Scientist: What surface does this antibody Fv cover on its target, a conserved domain protein from Turicibacter?

Colleague: A helical face where charged and polar side chains surround a few hydrophobic ones. All structures and binding outcomes here are computed, not measured.

Scientist: The target sequence is: MQGIRKHLLQAQHDLRGKCEPASELIDRLRSEGKSMGEIEQALLNLNRIQGAYDSVETALRMLE

The starting binder is: VH: EVQLVQSGAEVKKPGASVKVSCKASGYILTRMYIHWVRQAPGQGLEWIGGIDVEKGEAVYRRKFQGRVTMTADTSTSTVYMELSSLRSEDTAVYYCAREYFGIPFGVWGQGTLVTVSS VL: DVQVTQSPSSLSASVGDRVTITCRSSQSLLDSQGAEKLSWYLHKPGKAPQLLIYEAEFRDSGVPDRFSGSGSGTDFTLTISSLQPEDFATYYCMQDYSGTATFGQGTKVEIK

The two are predicted to dock like this:
Amino acid sequence: MQGIRKHLLQAQHDLRGKCEPASELIDRLRSEGKSMGEIEQALLNLNRIQGAYDSVETALRMLE
Amino acid sequence: EVQLVQSGAEVKKPGASVKVSCKASGYILTRMYIHWVRQAPGQGLEWIGGIDVEKGEAVYRRKFQGRVTMTADTSTSTVYMELSSLRSEDTAVYYCAREYFGIPFGVWGQGTLVTVSS
Amino acid sequence: DVQVTQSPSSLSASVGDRVTITCRSSQSLLDSQGAEKLSWYLHKPGKAPQLLIYEAEFRDSGVPDRFSGSGSGTDFTLTISSLQPEDFATYYCMQDYSGTATFGQGTKVEIK
Repeated sequence: MQGIRKHLLQAQHDLRGKCEPASELIDRLRSEGKSMGEIEQALLNLNRIQGAYDSVETALRMLE
Repeated sequence: EVQLVQSGAEVKKPGASVKVSCKASGYILTRMYIHWVRQAPGQGLEWIGGIDVEKGEAVYRRKFQGRVTMTADTSTSTVYMELSSLRSEDTAVYYCAREYFGIPFGVWGQGTLVTVSS
Repeated sequence: DVQVTQSPSSLSASVGDRVTITCRSSQSLLDSQGAEKLSWYLHKPGKAPQLLIYEAEFRDSGVPDRFSGSGSGTDFTLTISSLQPEDFATYYCMQDYSGTATFGQGTKVEIK
């Protein structure tokens, strides 16, 4: 069981590494005055990464 | 690039209050906390408390309970920390820091010097 | 509150040395999800602190490979495998078990 938790924690670490660039892209697009369509696509991508993180956290809670 | 930008330096008299702001340039999302950490001259880092930005719910270190209030304005992506009944011992650089998706204090503000003097 | 105590309080070392700093907690920092709630920070005068390691072992983005963290339960270690001139700083451990945070007293690393 602890080995499974270790893999899930590693997955969260990897997903955190994707969240920061995705969030930075949104900030850059806003500062450059980009279109709503371009910003919306970046937001959807960030939301998908965060959803994956949340799903891993749910799995960790179920294994408590 | 995610940044936390704090309000400018403050000079206060004992007994007064100070309110420091911390504006996040990034997108405000679930699981985002803004924490406040200070460093008095010649001292180490001291955590004051943190606030869940979305829910507006705060937790304070016991030492500061009753003297500190943290609030969030999600429309402006800004968190405030107010410290009341100031003493000379409260002279410090005050930092805000972001906790996000379980990464504690991964992004820090530039710091705000608060000087409490007679 | 959970207390964390660092050792040593200060040290002097030469460029290229291996440096080890320890952090001891008054209670286990292993949470119910299996995460060790211990992180390490670097702080230089006039600058904001910088996260190095979180959950005892994970290096934050952009942190050089010479920094590594280890430990579990109550005993944790930050290792700098080959000290560089820019590593002159004060290092702090921090626990964030159960929603509150506590910093260690700090370890000042001075270059000989």

Numbering is sequential along each chain, not by an antibody scheme. Is light-chain E57Y+F58W+A101P bad news for binding?

Colleague: Yes, predicted binding suffers. Originally, light-chain E57 forms a salt bridge with target K6, F58 rests against target Q10 and H13, and A101 makes no lasting contact. This candidate has no reliable placement, so the cause is unclear.

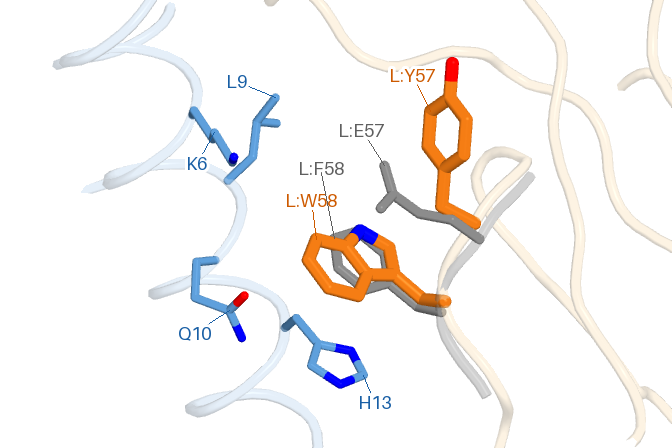
Light-chain F58W and E57Y near target K6, L9, Q10 and H13, with old side chains gray, new ones orange and target residues blue. Each close-up shows one of several predicted models, with close polar atoms joined by dashes; some don't hold up in repeat predictions, and the text doesn't count them.

Scientist: Does light-chain Q33R make the binder stickier?

Colleague: Yes, it is predicted to be stickier, and it becomes the current lead. Glutamine lies against target L60 and E64. Arginine keeps L60, forms a salt bridge with target E57, and hydrogen-bonds to target Q12 and, through backbone, R5. Its reach and charge may outweigh the nearby positive target R16, though heavy-chain contacts shift too.

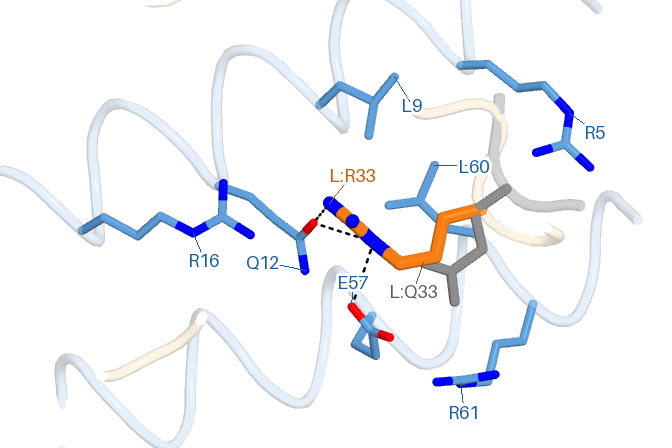
Light-chain Q33R near target R5, Q12, R16, E57 and L60.

Scientist: Stronger or weaker with heavy-chain Y100I + light-chain F58L?

Colleague: Weaker, in the prediction. Heavy-chain Y100 touches target C19 and hydrogen-bonds to S23; isoleucine does neither. Light-chain F58 covers target L9, Q10 and H13, while leucine keeps only H13. Losing either broad ring could be responsible.

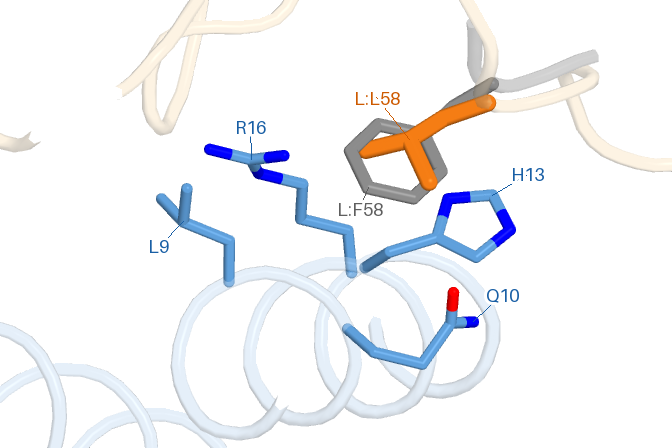
Light-chain F58L near target L9, Q10 and H13.

Scientist: Is light-chain R33Y+F58R bad news?

Colleague: Yes, predicted binding suffers badly. Tyrosine cannot keep the salt bridge to target E57, and arginine puts a charge where phenylalanine meets target L9. Either might hurt, but the new contacts are too uncertain to tell.

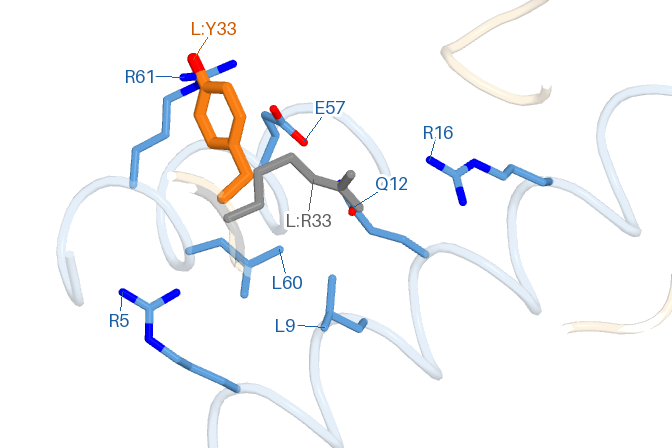
Light-chain R33Y, laid onto the earlier design's pose, near target Q12, E57 and L60.

Scientist: Does light-chain R33E+F58K make it stickier?

Colleague: No, it is modelled as far less sticky, with no dependable bound arrangement. Glutamate could repel target E57, and lysine lacks the flat ring that lies on target H13.

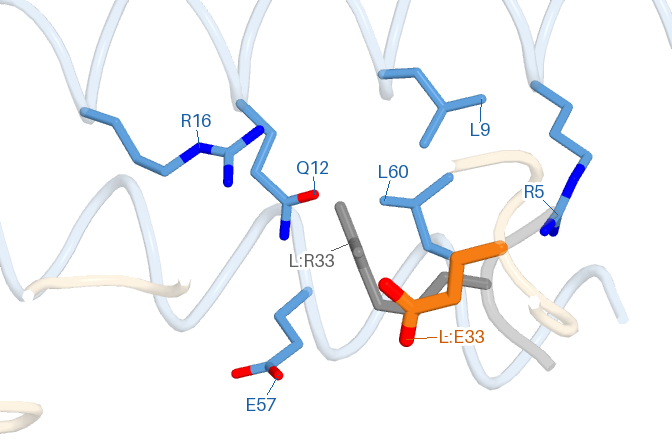
Light-chain R33E near target R5, Q12, R16 and E57.

Scientist: Pick the word for heavy-chain Y27M: stronger or weaker?

Colleague: Neither; predicted binding is about equal, so the current lead stays. Tyrosine leans on target I26 and R30, whereas methionine only grazes target S23 and D27. New backbone hydrogen bonds, from heavy-chain G26 to target D27 and heavy-chain I28 to target S23, may compensate.

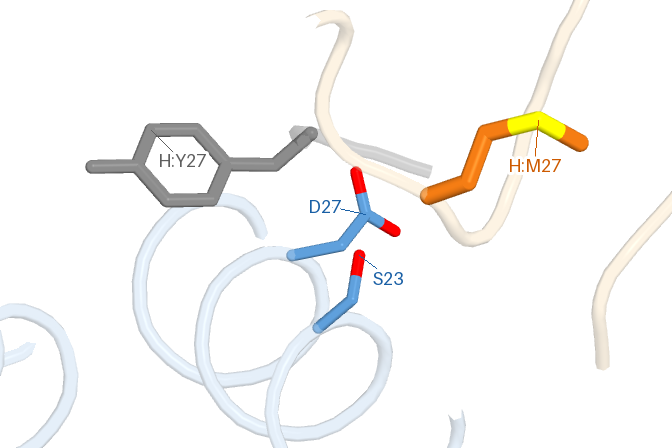
Heavy-chain Y27M near target S23 and D27, with the old binder laid onto the new pose.

Scientist: Is heavy-chain I28L+G106D + light-chain F58L bad news?

Colleague: Yes, computed binding falls sharply. In the current lead, heavy-chain I28 meets target L46, heavy-chain G106 has no stable partner, and light-chain F58 covers target L9, Q10 and H13. Without a trustworthy structure for this candidate, no single mutation takes the blame.

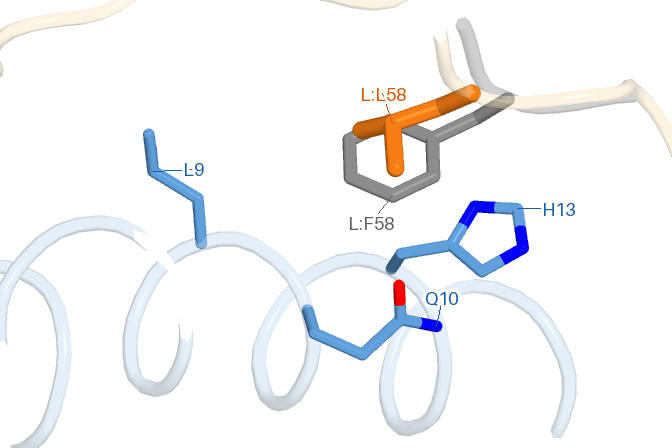
Light-chain F58L beside target L9, Q10 and H13.

Scientist: Is it stickier with heavy-chain G102Y + light-chain A35L?

Colleague: No, far less sticky by prediction. Heavy-chain G102 skims target R16, and light-chain A35 sits against target L9. Larger side chains may crowd these spots, although the candidate's placement is uncertain.

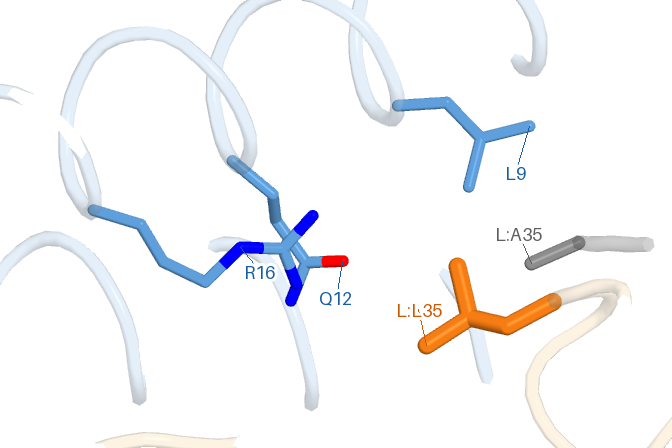
Light-chain A35L near target L9, Q12 and R16.

Scientist: Stronger or weaker for heavy-chain Y100K + light-chain R33Q?

Colleague: Weaker, as modelled. Lysine keeps the hydrogen bond to target S23 but loses tyrosine's contact with C19. Glutamine keeps the backbone bond to target R5 but gives up Q12, E57 and L60. The two effects cannot be separated here.

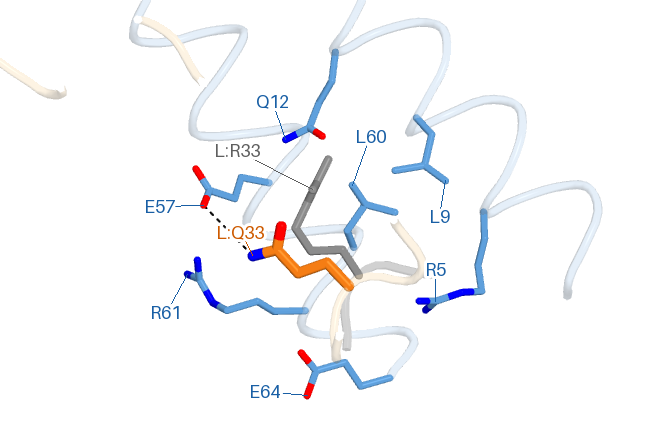
Light-chain R33Q near target R5, Q12, E57 and L60.

Scientist: Is heavy-chain F101M+G106N bad news?

Colleague: No, good news: predicted binding rises, and both mutations join the current lead. Like phenylalanine, methionine nestles against target C19, Q50 and Y53. It stops packing against target R16 but keeps that backbone hydrogen bond and adds one to Y53. Asparagine just reaches target E20, which glycine does not. A flexible hydrophobic chain may fit better, but either mutation could supply the gain.

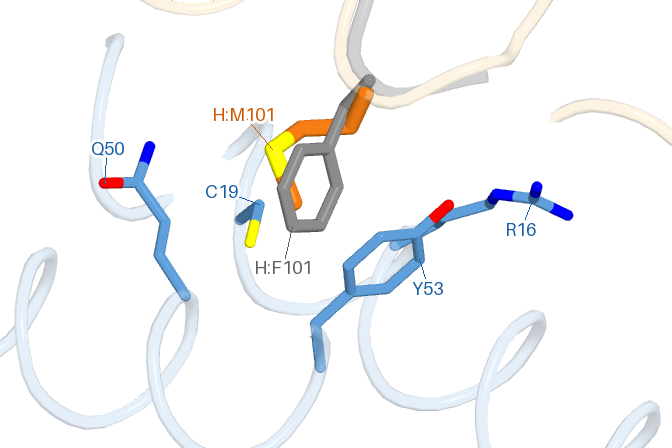
Heavy-chain F101M near target R16, C19, Q50 and Y53.

Scientist: Does light-chain R33D make it stickier?

Colleague: No, it is predicted to be less sticky. Arginine's salt bridge to target E57, hydrogen bond to Q12 and packing against L60 and R61 disappear. Aspartate makes a backbone bond to target R5 but brings negative charge near E57, so repulsion and shorter reach probably both matter.

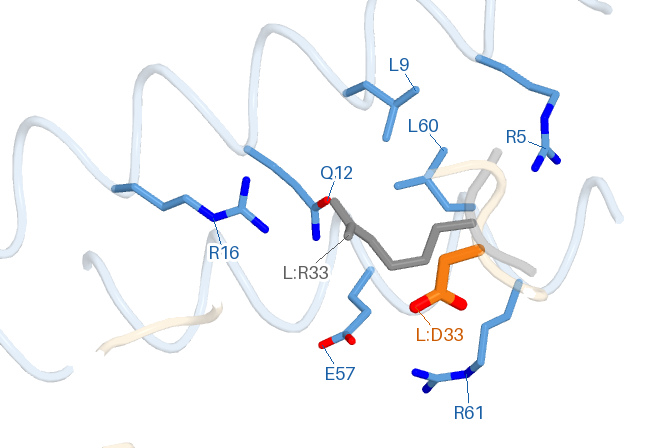
Light-chain R33D near target R5, Q12, E57 and R61.

Scientist: Which word fits heavy-chain Y100H: stronger or weaker?

Colleague: Weaker, by computation. Tyrosine now lies against target C19 and E20 and hydrogen-bonds to S23 and Q50. Histidine merely brushes Q50, suggesting that this spot suits tyrosine's larger ring and far-reaching hydroxyl.

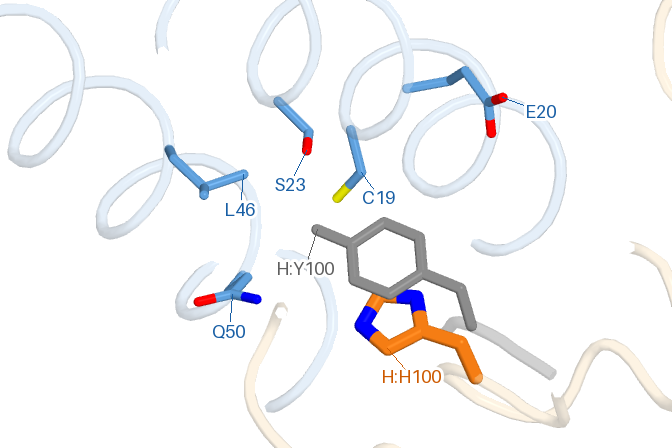
Heavy-chain Y100H near target C19, E20, S23 and Q50.

Scientist: Is heavy-chain Y27F + light-chain E57D+T100S bad news?

Colleague: No, predicted binding rises, and all three enter the current lead. Phenylalanine gives up tyrosine's hold on target D27 and R30, while heavy-chain G26 and I28 gain backbone bonds to target D27 and S23. Light-chain D57 forms a salt bridge with target K6, which the glutamate by now hardly reaches. Light-chain position 100 has no steady contact either way. The bridge or the shifted loop may help, but neither is isolated.

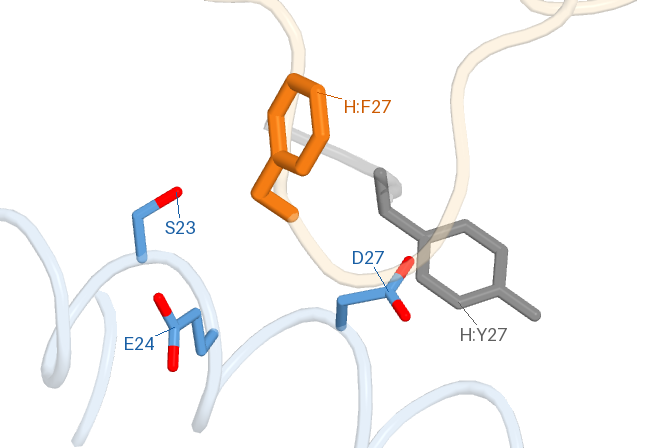
Heavy-chain Y27F near target S23, E24 and D27, with the old binder laid onto the new pose.

Scientist: Does heavy-chain I103W + light-chain G34Q make it stickier?

Colleague: No, it is expected to be much less sticky. Tryptophan touches target R16 as isoleucine does, and glutamine trades glycine's backbone bond to target Q2 for contacts with R5. Heavy-chain Y100 and N106 both lose target E20, and light-chain S32 loses its bond to target E64, so added bulk may disturb the wider fit.

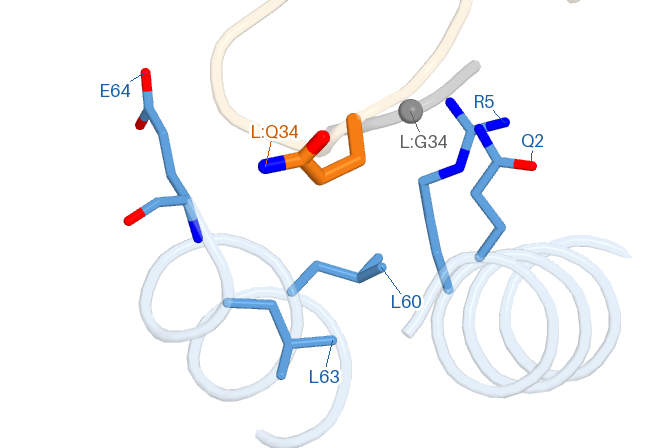
Light-chain G34Q near target Q2, R5 and E64.

Scientist: Stronger or weaker with heavy-chain G102V + light-chain S32N+Y54V?

Colleague: Much weaker, in the prediction. Light-chain Y54 packs against and hydrogen-bonds to target H13 and R16; valine scarcely reaches R16. Light-chain N32 keeps serine's bond to target R61 but loses E64. Heavy-chain position 102 grazes target Y53 instead of R16, and neighbouring heavy-chain M101 loses its backbone bonds, perhaps because the loop needs glycine's flexibility. Any of these losses could contribute.

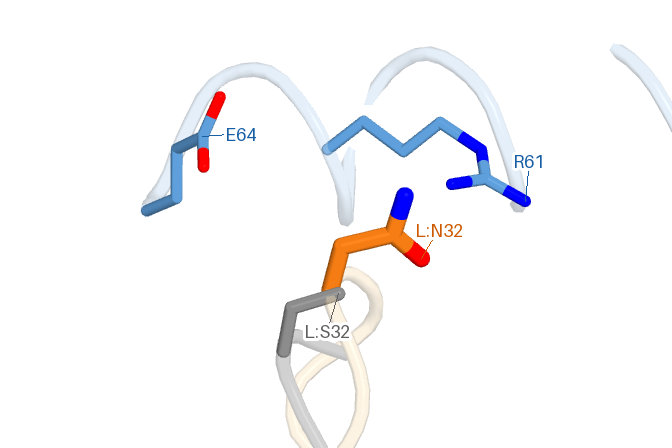
Light-chain S32N near target R61 and E64.

Scientist: Is light-chain R33Q alone bad news?

Colleague: No, the prediction is neutral, and arginine stays. Glutamine replaces the salt bridge to target E57 with a hydrogen bond, and touches target L60 and E64 instead of Q12 and R61. Arginine's earlier advantage apparently depends on the surrounding design.

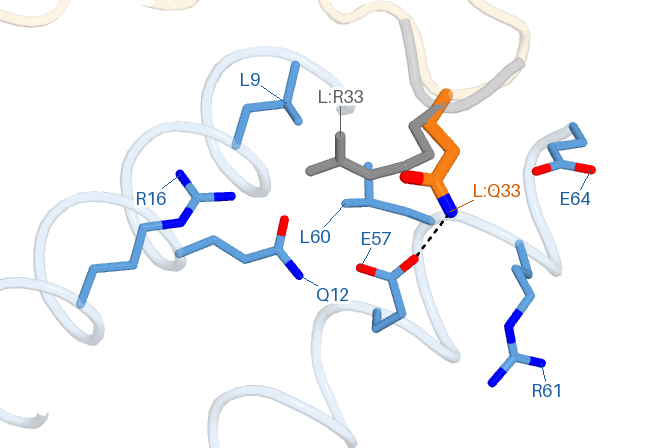
Light-chain R33Q near target Q12, E57, L60 and E64.

Scientist: Is it stickier with heavy-chain I103M + light-chain S32R?

Colleague: No, about equally sticky as modelled, so neither is kept. Methionine rests on target R16 just as isoleucine does. Arginine loses serine's hydrogen bonds to target R61 and E64 but still touches E64. New packing elsewhere, including light-chain F58 against target K6, may offset that.

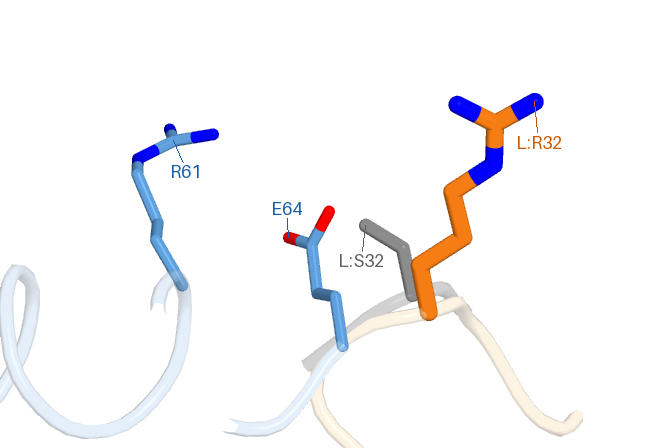
Light-chain S32R near target R61 and E64.

Scientist: Which design comes out best overall?

Colleague: The one carrying heavy-chain Y27F+F101M+G106N and light-chain Q33R+E57D+T100S. It is predicted to bind far better than the start, with a confidently modelled interface.

Its sequence is: VH: EVQLVQSGAEVKKPGASVKVSCKASGFILTRMYIHWVRQAPGQGLEWIGGIDVEKGEAVYRRKFQGRVTMTADTSTSTVYMELSSLRSEDTAVYYCAREYMGIPFNVWGQGTLVTVSS VL: DVQVTQSPSSLSASVGDRVTITCRSSQSLLDSRGAEKLSWYLHKPGKAPQLLIYEADFRDSGVPDRFSGSGSGTDFTLTISSLQPEDFATYYCMQDYSGSATFGQGTKVEIK

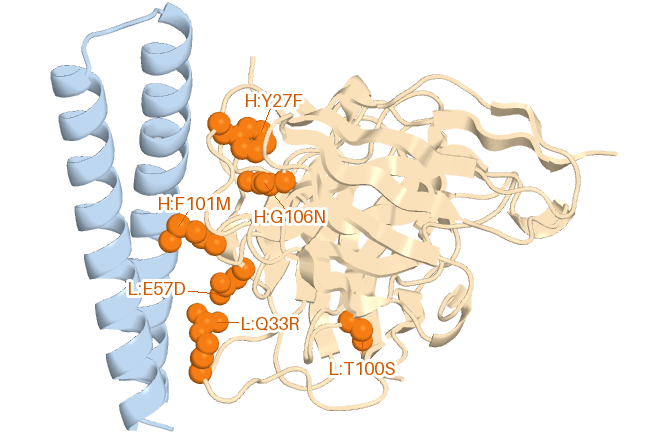
The whole final complex, with the target pale blue, the binder pale orange and side chains that differ from the start as orange spheres.

Scientist: So what does this target want from a binder?

Colleague: At the centre, the predictions favor tyrosine at heavy-chain 100 against target C19 and E20, and a hydrophobic side chain such as methionine at heavy-chain 101 against target C19, Q50 and Y53. Heavy-chain R98 and N106 give target E20 charged and polar partners, while heavy-chain I103 and light-chain Y54 and E55 surround target R16.

Toward the edges, they favor a long hydrogen-bond donor, arginine or glutamine, at light-chain 33 facing target E57, an acid at light-chain 57 facing target K6, and phenylalanine at light-chain 58 over target L9, Q10 and H13. Heavy-chain 27 seems more tolerant, perhaps because neighbouring backbone can engage target S23 and D27.

They argue most directly against aspartate at light-chain 33 and histidine at heavy-chain 100. Replacing light-chain Y54 or F58, or enlarging heavy-chain G102 or light-chain G34 or A35, also looks risky, though those warnings come only from combined mutations.